Researcher: The target is a DUF721 domain-containing protein from Acidobacteriota, possibly just one domain of it: MPAALMELLRTTPLSVGKVGFAWRAVVGPAIERATSVKLEGDMLIVETTSPQWANEIRRSSATILMRLESFLGKDVVKSITVRRHHR

The starting antibody Fv, numbered sequentially along each chain, is: VH: EVKLVESGGGLVQPGGSLTLSCATSGFTYDFYLMYWVRQTPEKRLEWVAYITVYTGSTYYSDAVKGRFTISRDNAKNTLFLQMSRLKSEDTAVYYCARDGELGLEYWGQGTSVTVSS VL: DVVMTQTPLSLPVSLGDQASISCRSSQSFLDSKGKNLLHWYLQKPGQSPKLLIYKVSNRVSGVPDRFSGSGSGTDFTLKISRVEAEDLGVYFCSQERLDPRLTFGGGTKLEIK

In silico complex, binder last:
């Protein structure tokens, strides 16, 4: 990700849209279209109906958190919780 | 520009092995989910395998599970399909494809595999 | 397993005709925004498949507006309002699952009689 784009994101106020953009930028389109996210405090809640994506996100959580920090800054997202939403 | 180029196809006897390669360029390779999709002589399209971002978890269709291995070399931006114990039913054109914003937006030109005695 | 039934198998037309292709899926899958993960591809002679319509009705950039997709649930239709020579080839519908396995319809060959 170009340094100029990351700097722009860091200077933009935190919003639902900014969190969503950062999520997509970190996890890519396949995961993004199968998930929904919301930030509650410093915990990112990820919902999905896919057991495979839930497992993939949990196993990648350390890497995802590191990359989210690059977009959103320190101390914005400190943890990821994956919840399976059954339909 | 996004480019995907398959190679390694050919004629092989039943029970044989082949390894297909897909050279990629024009995108951040390890950011996208990558597929092998094949087209049979009857023109049917069938997914074969995909490999995930980050952990590189691999998934296979039932038709190839246990016989085929998908892998990626992120340093060389190359996707592979190692095929073993080939059957006549594996005869197809094999495409690599990149998942994107809109689904499988980018496909290579394909490489032909014929399994025949 | 998802079963995709695509009709007709062959669709001979004259240039300028309307063409209609049906796709039925045994199961329905939605993205996180509630949109069906049903896509259409066109494979022109000698070429690889190209994505034409994604998520039922959205045209990929550069696809003419004579192409339209519709449907919901398990029943979907692709229409071409005025067939042109560049539209000839084989059309495939595809159902994506959220564990991103893909199932394709059997294809519809659009050809000039």
């Amino acid at each position: 990700m170009p340094a100029a784009l990351m700097e722009l994101l860091r200077t933009t106020p935190l919003s639902v849209g900014k969190v969503g953009f950062a999520w997509r930028a970190v996890v890519g389109p396949a995961i993004e279209r199968a998930t929904s996210v919301k930030l509650e405090g410093d915990m990112l809640i990820v919902e999905t109906t896919s057991p495979q994506w839930a497992n993939e996100i949990r196993r990648s959580s350390a890497t995802i958190l590191m990359r989210l920090e690059s977009f959103l800054g320190k101390d914005v997202v400190k943890s990821i919780t994956v919840r399976r939403h059954h339909r | 520009e996004v480019k995907l180029v398959e190679s390694g196809g050919g004629l092989v006897q039943p029970g044989g092995s082949l390894t297909l390669s897909c050279a990629t360029s024009g995108f951040t390779y390890d950011f996208y989910l990558m597929y092998w999709v094949r087209q049979t002589p009857e023109k049917r399209l069938e997914w074969v395998a995909y490999i995930t971002v980050y952990t590189g978890s691999t998934y296979y269709s039932d038709a190839v599970k246990g016989r085929f291995t998908i892998s990626r070399d992120n340093a060389k931006n190359t996707l592979f399909l190692q095929m073993s114990r080939l059957k006549s039913e594996d005869t197809a054109v094999y495409y690599c494809a990149r998942d994107g914003e809109l689904g499988l937006e980018y496909w290579g030109q394909g490489t032909s595999v014929t399994v025949s005695s | 397993d998802v079963v995709m039934t695509q009709t007709p198998l062959s669709l001979p037309v004259s240039l300028g005709d309307q063409a209609s292709i049906s796709c039925r899926s045994s199961q329905s899958f939605l993205d996180s925004k509630g949109k069906n993960l049903l896509h259409w591809y066109l494979q022109k002679p000698g070429q690889s498949p190209k994505l034409l319509i994604y998520k039922v009705s959205n045209r990929v950039s550069g696809v003419p507006d004579r192409f339209s997709g519709s449907g919901s649930g398990t029943d979907f239709t692709l229409k071409i309002s005025r067939v042109e020579a560049e539209d000839l080839g084989v059309y495939f519908c595809s159902q994506e699952r959220l564990d991103p396995r893909l199932t394709f319809g059997g294809g519809t060959k659009l050809e000039i009689k």

Modeller: All structures and binding effects here are computed from models of the complex, not measured.

Researcher: What happens with heavy-chain F31D in CDR-H1, plus light-chain L98P and P100E in CDR-L3?

Modeller: Predicted affinity decreases sharply, and no reliable bound arrangement emerges. Originally, heavy-chain F31 grazes target G28 and P29, light-chain P100 rests on target W53, and light-chain L98 touches target A34 while its backbone hydrogen-bonds to W53. Proline lacks a backbone NH and glutamate puts charge beside an aromatic ring, so either could disturb this loop, but no mutation can be singled out.

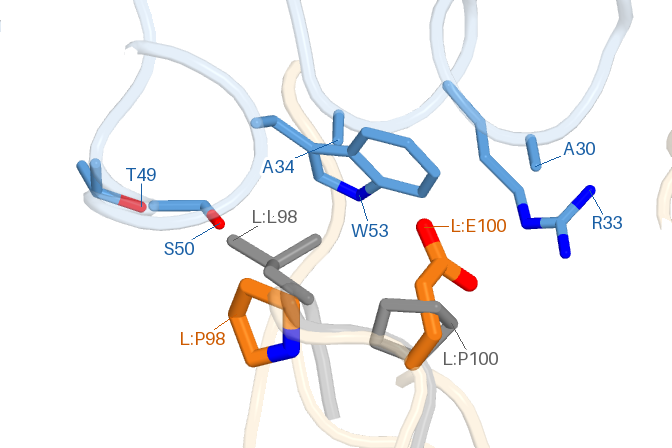
Light-chain L98P and P100E, overlaid on the earlier pose near target A34 and W53, with old side chains gray, new ones orange and target residues blue. Throughout, dashed lines are the polar contacts of just the one model drawn; only those that persist from model to model count as bonds in the text.

Researcher: And light-chain L37E, in CDR-L1?

Modeller: It is predicted to diminish binding. Leucine only brushes target R33, whereas glutamate packs against it, though without a salt bridge. The contacts don't explain the drop.

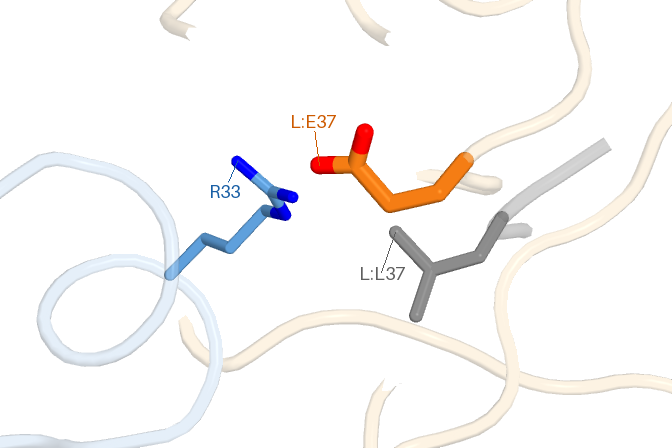
Light-chain L37E beside target R33.

Researcher: What about heavy-chain Y32G, in CDR-H1?

Modeller: That is predicted to be harmless, but no gain, so the reference stays. Tyrosine lies against target P29, while glycine hardly reaches G28 or P29. Some neighboring contacts also go, including the hydrogen bond from heavy-chain Y54 to the target V26 backbone. The ring at position 32 seems dispensable.

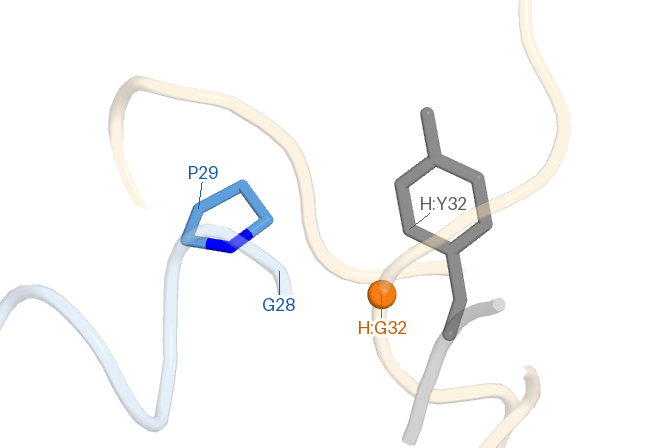
Heavy-chain Y32G near target G28 and P29.

Researcher: Suppose heavy-chain V53K, in CDR-H2, is paired with light-chain P100M.

Modeller: The pair comes out far behind in the prediction, with no trustworthy pose. The valine only skims target E56, while the proline sits on target W53. Methionine may be too long for that spot, though the lysine could also be responsible.

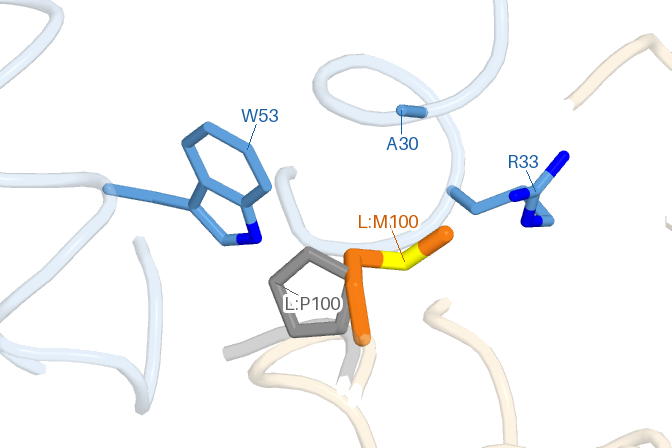
Light-chain P100M with target A30, R33 and W53.

Researcher: How do heavy-chain S57K, in CDR-H2, and light-chain S32T, in CDR-L1, fare?

Modeller: They are disfavored by the calculation. Heavy-chain S57 hydrogen-bonds to target E56 and R59, but lysine finds no lasting partner. Light-chain T32 keeps the backbone-to-backbone bond with target R33 and packs on A34 and T35, yet loses serine's other bonds to the R33 and T35 backbone. Heavy-chain Y50 also lets go of target Q52. Any of these lost hydrogen bonds might matter.

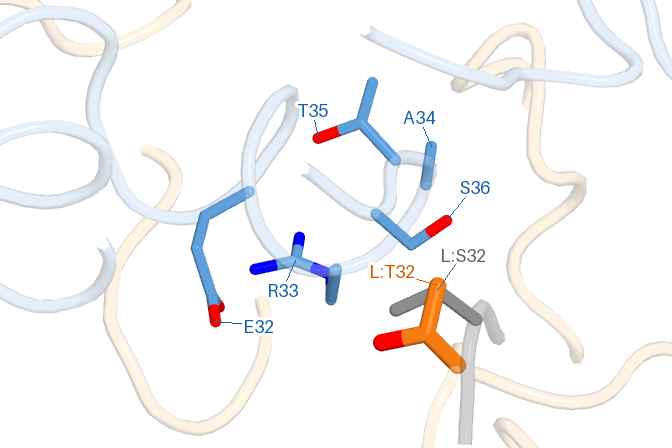
Light-chain S32T along target E32 to S36.

Researcher: What does heavy-chain G100K do in CDR-H3?

Modeller: It is predicted to be harmful. Glycine's backbone hydrogen-bonds to target R33; with lysine, that bond is replaced by a faint touch on target P29. A side chain here may be hard to accommodate, especially a positive one near arginine.

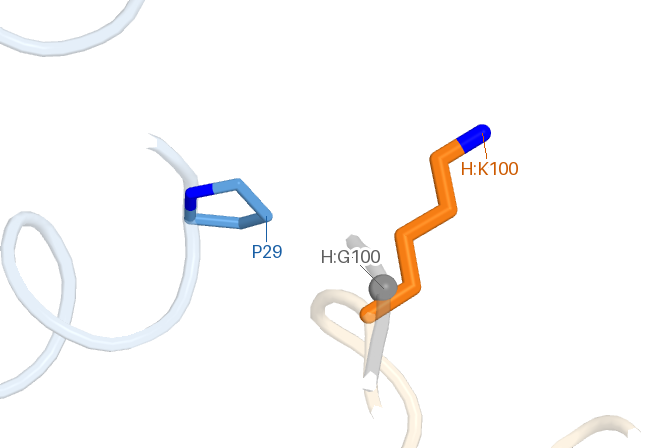
Heavy-chain G100K near target P29.

Researcher: Take heavy-chain E101Q, in CDR-H3, with light-chain L98K and P100M.

Modeller: Predicted affinity decreases steeply, and the model cannot place the antibody with confidence. Heavy-chain E101 has only marginal contact with target R24 and P29, whereas both light-chain residues engage target W53. Suspicion falls on CDR-L3, though the mutations aren't separated.

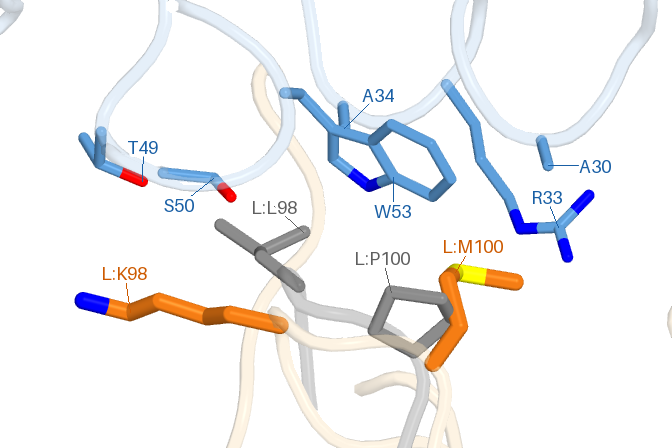
Light-chain L98K and P100M near target A34, S50 and W53.

Researcher: And light-chain P100A alone?

Modeller: It is predicted to boost binding, and becomes the reference. Alanine touches target W53 less than proline does, but light-chain D99 gains a backbone hydrogen bond to target Q52, and heavy-chain Y54 now packs against target V26. Perhaps a small residue without proline's ring lets the loop settle better, which would also fit the poor showing of mutants with longer side chains here.

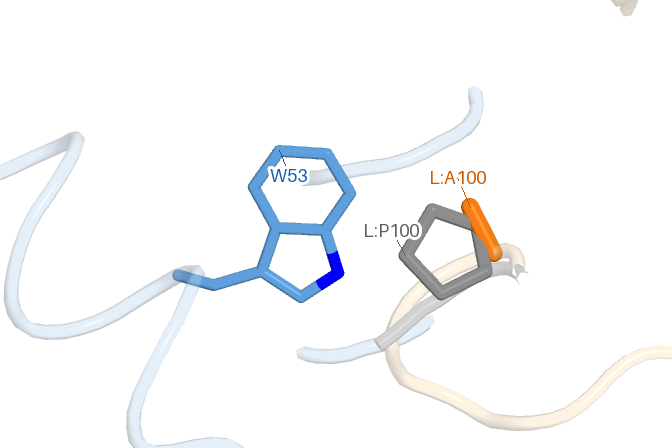
Light-chain P100A beside target W53.

Researcher: What comes of heavy-chain V53R, Y54I and E101V together?

Modeller: Predicted affinity is essentially unchanged, so none is kept. Heavy-chain R53 makes no stable contact. Y54 packs against target V26, S60, T63, I64 and R67, with hydrogen bonds to V26, E56 and R67, while isoleucine keeps only the S60 contact. Heavy-chain V101 trades the reference's salt bridge with target R24 for packing on P29. The contacts don't explain why so much loss costs so little, although the valine might compensate.

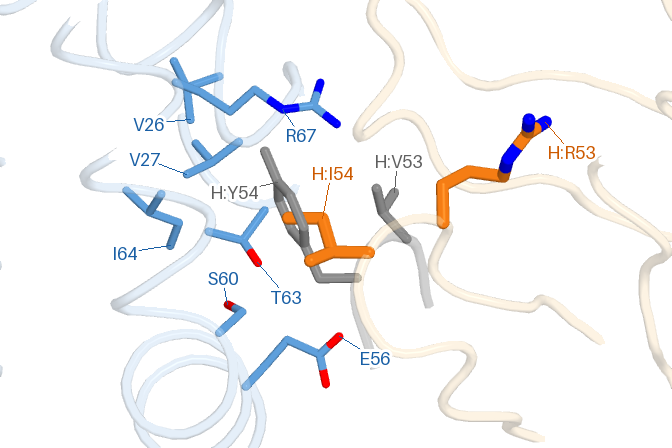
Heavy-chain Y54I and V53R with target V26, E56, S60, I64 and R67.

Researcher: How about light-chain D99H, in CDR-L3?

Modeller: It comes out behind in the prediction. Histidine hydrogen-bonds to target S50 and packs on S50 and Q52, but aspartate's backbone bond to Q52 disappears. Heavy-chain F31 gains contact with target G28, while heavy-chain Y32 and Y54 lose their packing on target P29 and V26. The bulkier residue may shift the fit.

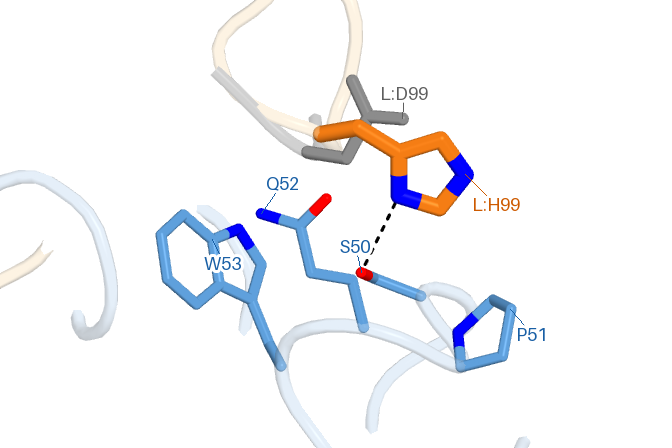
Light-chain D99H beside target S50 to W53.

Researcher: What if heavy-chain Y54F is combined with light-chain D31F and L37E, both in CDR-L1?

Modeller: The calculation favors this mutant, making it the new reference. Without the hydroxyl, heavy-chain F54 gives up hydrogen bonds to target V26 and R67 and packs against V27, I31, S60, T63 and I64, a largely nonpolar patch between helices that plausibly suits phenylalanine. Light-chain F31 covers target A34 as well as R33, although light-chain L98 loses A34. Light-chain E37 again packs on R33. Since L37E alone is disfavored in the starting design, the phenylalanines may supply the gain, but neither is isolated.

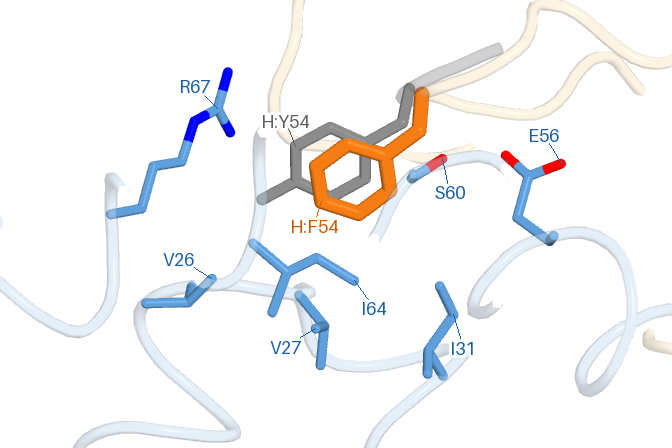
Heavy-chain Y54F among target V27, I31, S60, I64 and R67.

Researcher: What about heavy-chain D99M and E101W, both in CDR-H3?

Modeller: Predicted affinity increases, and both pass into the reference. Heavy-chain D99 loses its salt bridge with target R33, and methionine barely reaches the target, but light-chain E37 now forms a bridge to that arginine. Heavy-chain W101 exchanges the salt bridge with target R24 for broad packing across R24, G28, P29 and E32. That coverage may outweigh the lost charge pair.

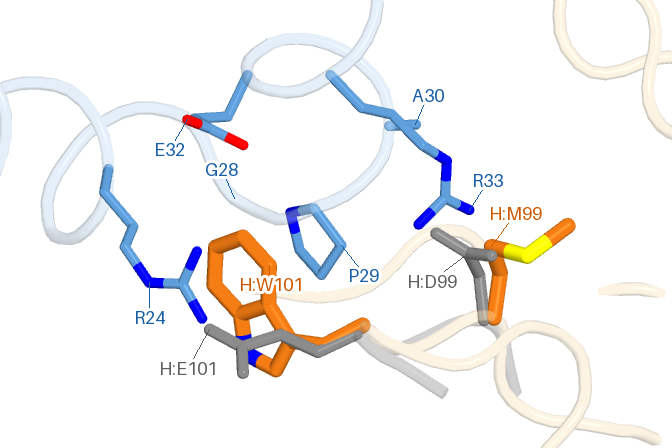
Heavy-chain E101W and D99M with target R24, G28, P29, E32 and R33.

Researcher: How does heavy-chain F31E do with light-chain K33R, in CDR-L1, and L98S?

Modeller: The combination is predicted to be harmful. Heavy-chain F31 lies across target A25, G28 and P29, where glutamate makes no steady contact. Light-chain R33 preserves the salt bridge to target E32 and adds a bond to its backbone, while light-chain S98 keeps the backbone bond to target W53. Losing the aromatic ring is a plausible cause, though heavy-chain Y32 and light-chain S32 also lose packing.

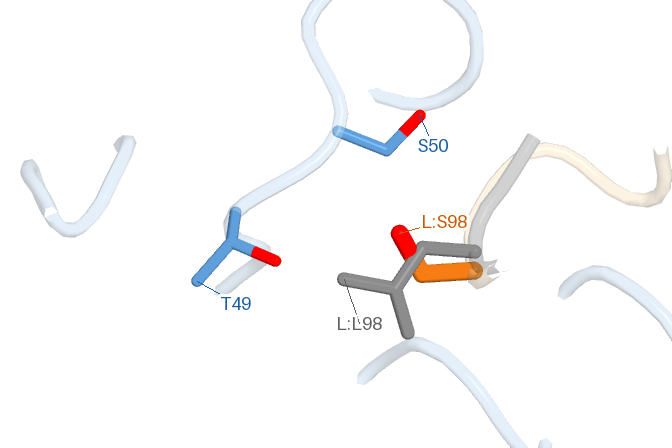
Light-chain L98S near target T49 and S50.

Researcher: And heavy-chain W101D by itself?

Modeller: It is disfavored by the calculation. Aspartate restores a salt bridge to target R24 but forfeits tryptophan's packing. Heavy-chain S57 regains hydrogen bonds to target E56 and R59, while light-chain K55 ends up near the like-charged target R33. This comparison suggests that covering the surface is worth more than pairing with R24.

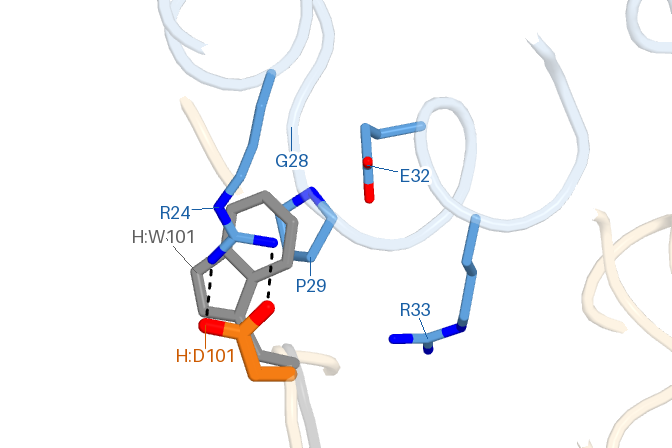
Heavy-chain W101D with target R24, G28, P29 and E32.

Researcher: What follows from heavy-chain S57T and Y59M, in CDR-H2, together with heavy-chain G100L?

Modeller: They are predicted to diminish binding greatly. Threonine hydrogen-bonds to target E56 and R59, which serine only grazes in this reference, but methionine largely loses tyrosine's packing on target Q52. Leucine keeps the backbone bond to target R33. Elsewhere, heavy-chain F31 slips off target A25 and G28, and light-chain K55 approaches target R33. Crowding at heavy-chain position 100 would fit the lysine result too, but the blame cannot be assigned.

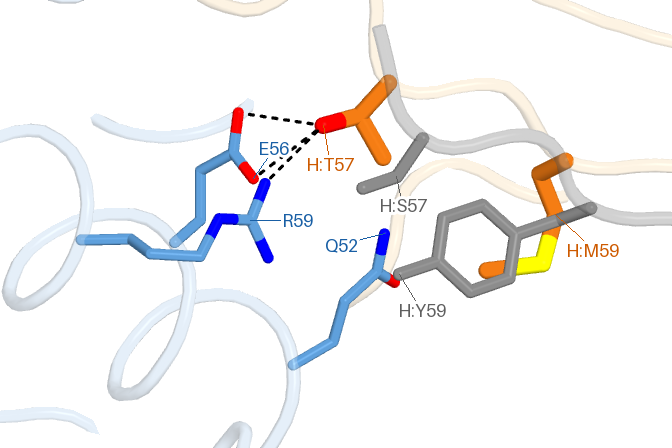
Heavy-chain S57T and Y59M with target Q52, E56 and R59.

Researcher: Which design is best overall?

Modeller: The one with heavy-chain Y54F, D99M and E101W and light-chain D31F, L37E and P100A. It comes out far ahead of the start in the prediction, with a confidently modelled interface: VH: EVKLVESGGGLVQPGGSLTLSCATSGFTYDFYLMYWVRQTPEKRLEWVAYITVFTGSTYYSDAVKGRFTISRDNAKNTLFLQMSRLKSEDTAVYYCARMGWLGLEYWGQGTSVTVSS VL: DVVMTQTPLSLPVSLGDQASISCRSSQSFLFSKGKNELHWYLQKPGQSPKLLIYKVSNRVSGVPDRFSGSGSGTDFTLKISRVEAEDLGVYFCSQERLDARLTFGGGTKLEIK

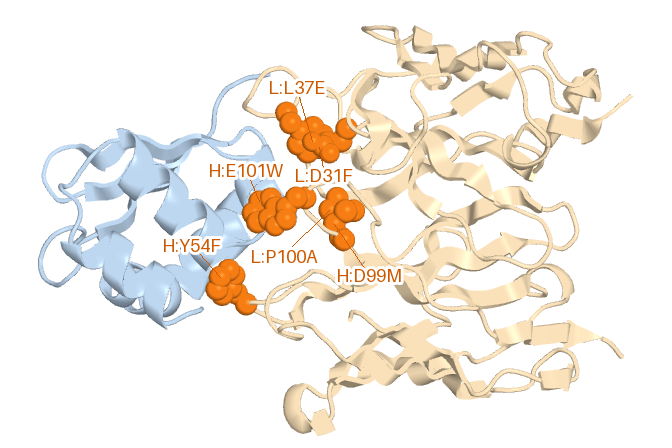
The final complex, with the target pale blue, the binder pale orange and side chains that differ from the start as orange spheres.

Researcher: So what does this target want from a binder?

Modeller: The predictions favor aromatic cover for its helical surface. The clearest case is heavy-chain W101, over target R24 to E32. Heavy-chain F31 beside target P29, heavy-chain F54 by target V27, I31 and I64, and light-chain F31 on target R33 and A34 fit the pattern, though their evidence comes from combined mutations.

In the favored model, target R33 is held by light-chain E37 and E96, by light-chain S32 and by the backbone of heavy-chain G100, while light-chain K33 pairs with target E32. Heavy-chain T52 and T55 offer hydroxyls to target E56. Heavy-chain L33, Y50 and Y59, with the backbone of light-chain L98 and D99, engage target Q52 and W53.

The predictions favor keeping heavy-chain position 100 glycine and light-chain position 100 small. They argue against long side chains at either, histidine at light-chain 99, and acids replacing the rings at heavy-chain 31 or 101. An added salt bridge or hydrogen bond does not by itself assure better predicted binding.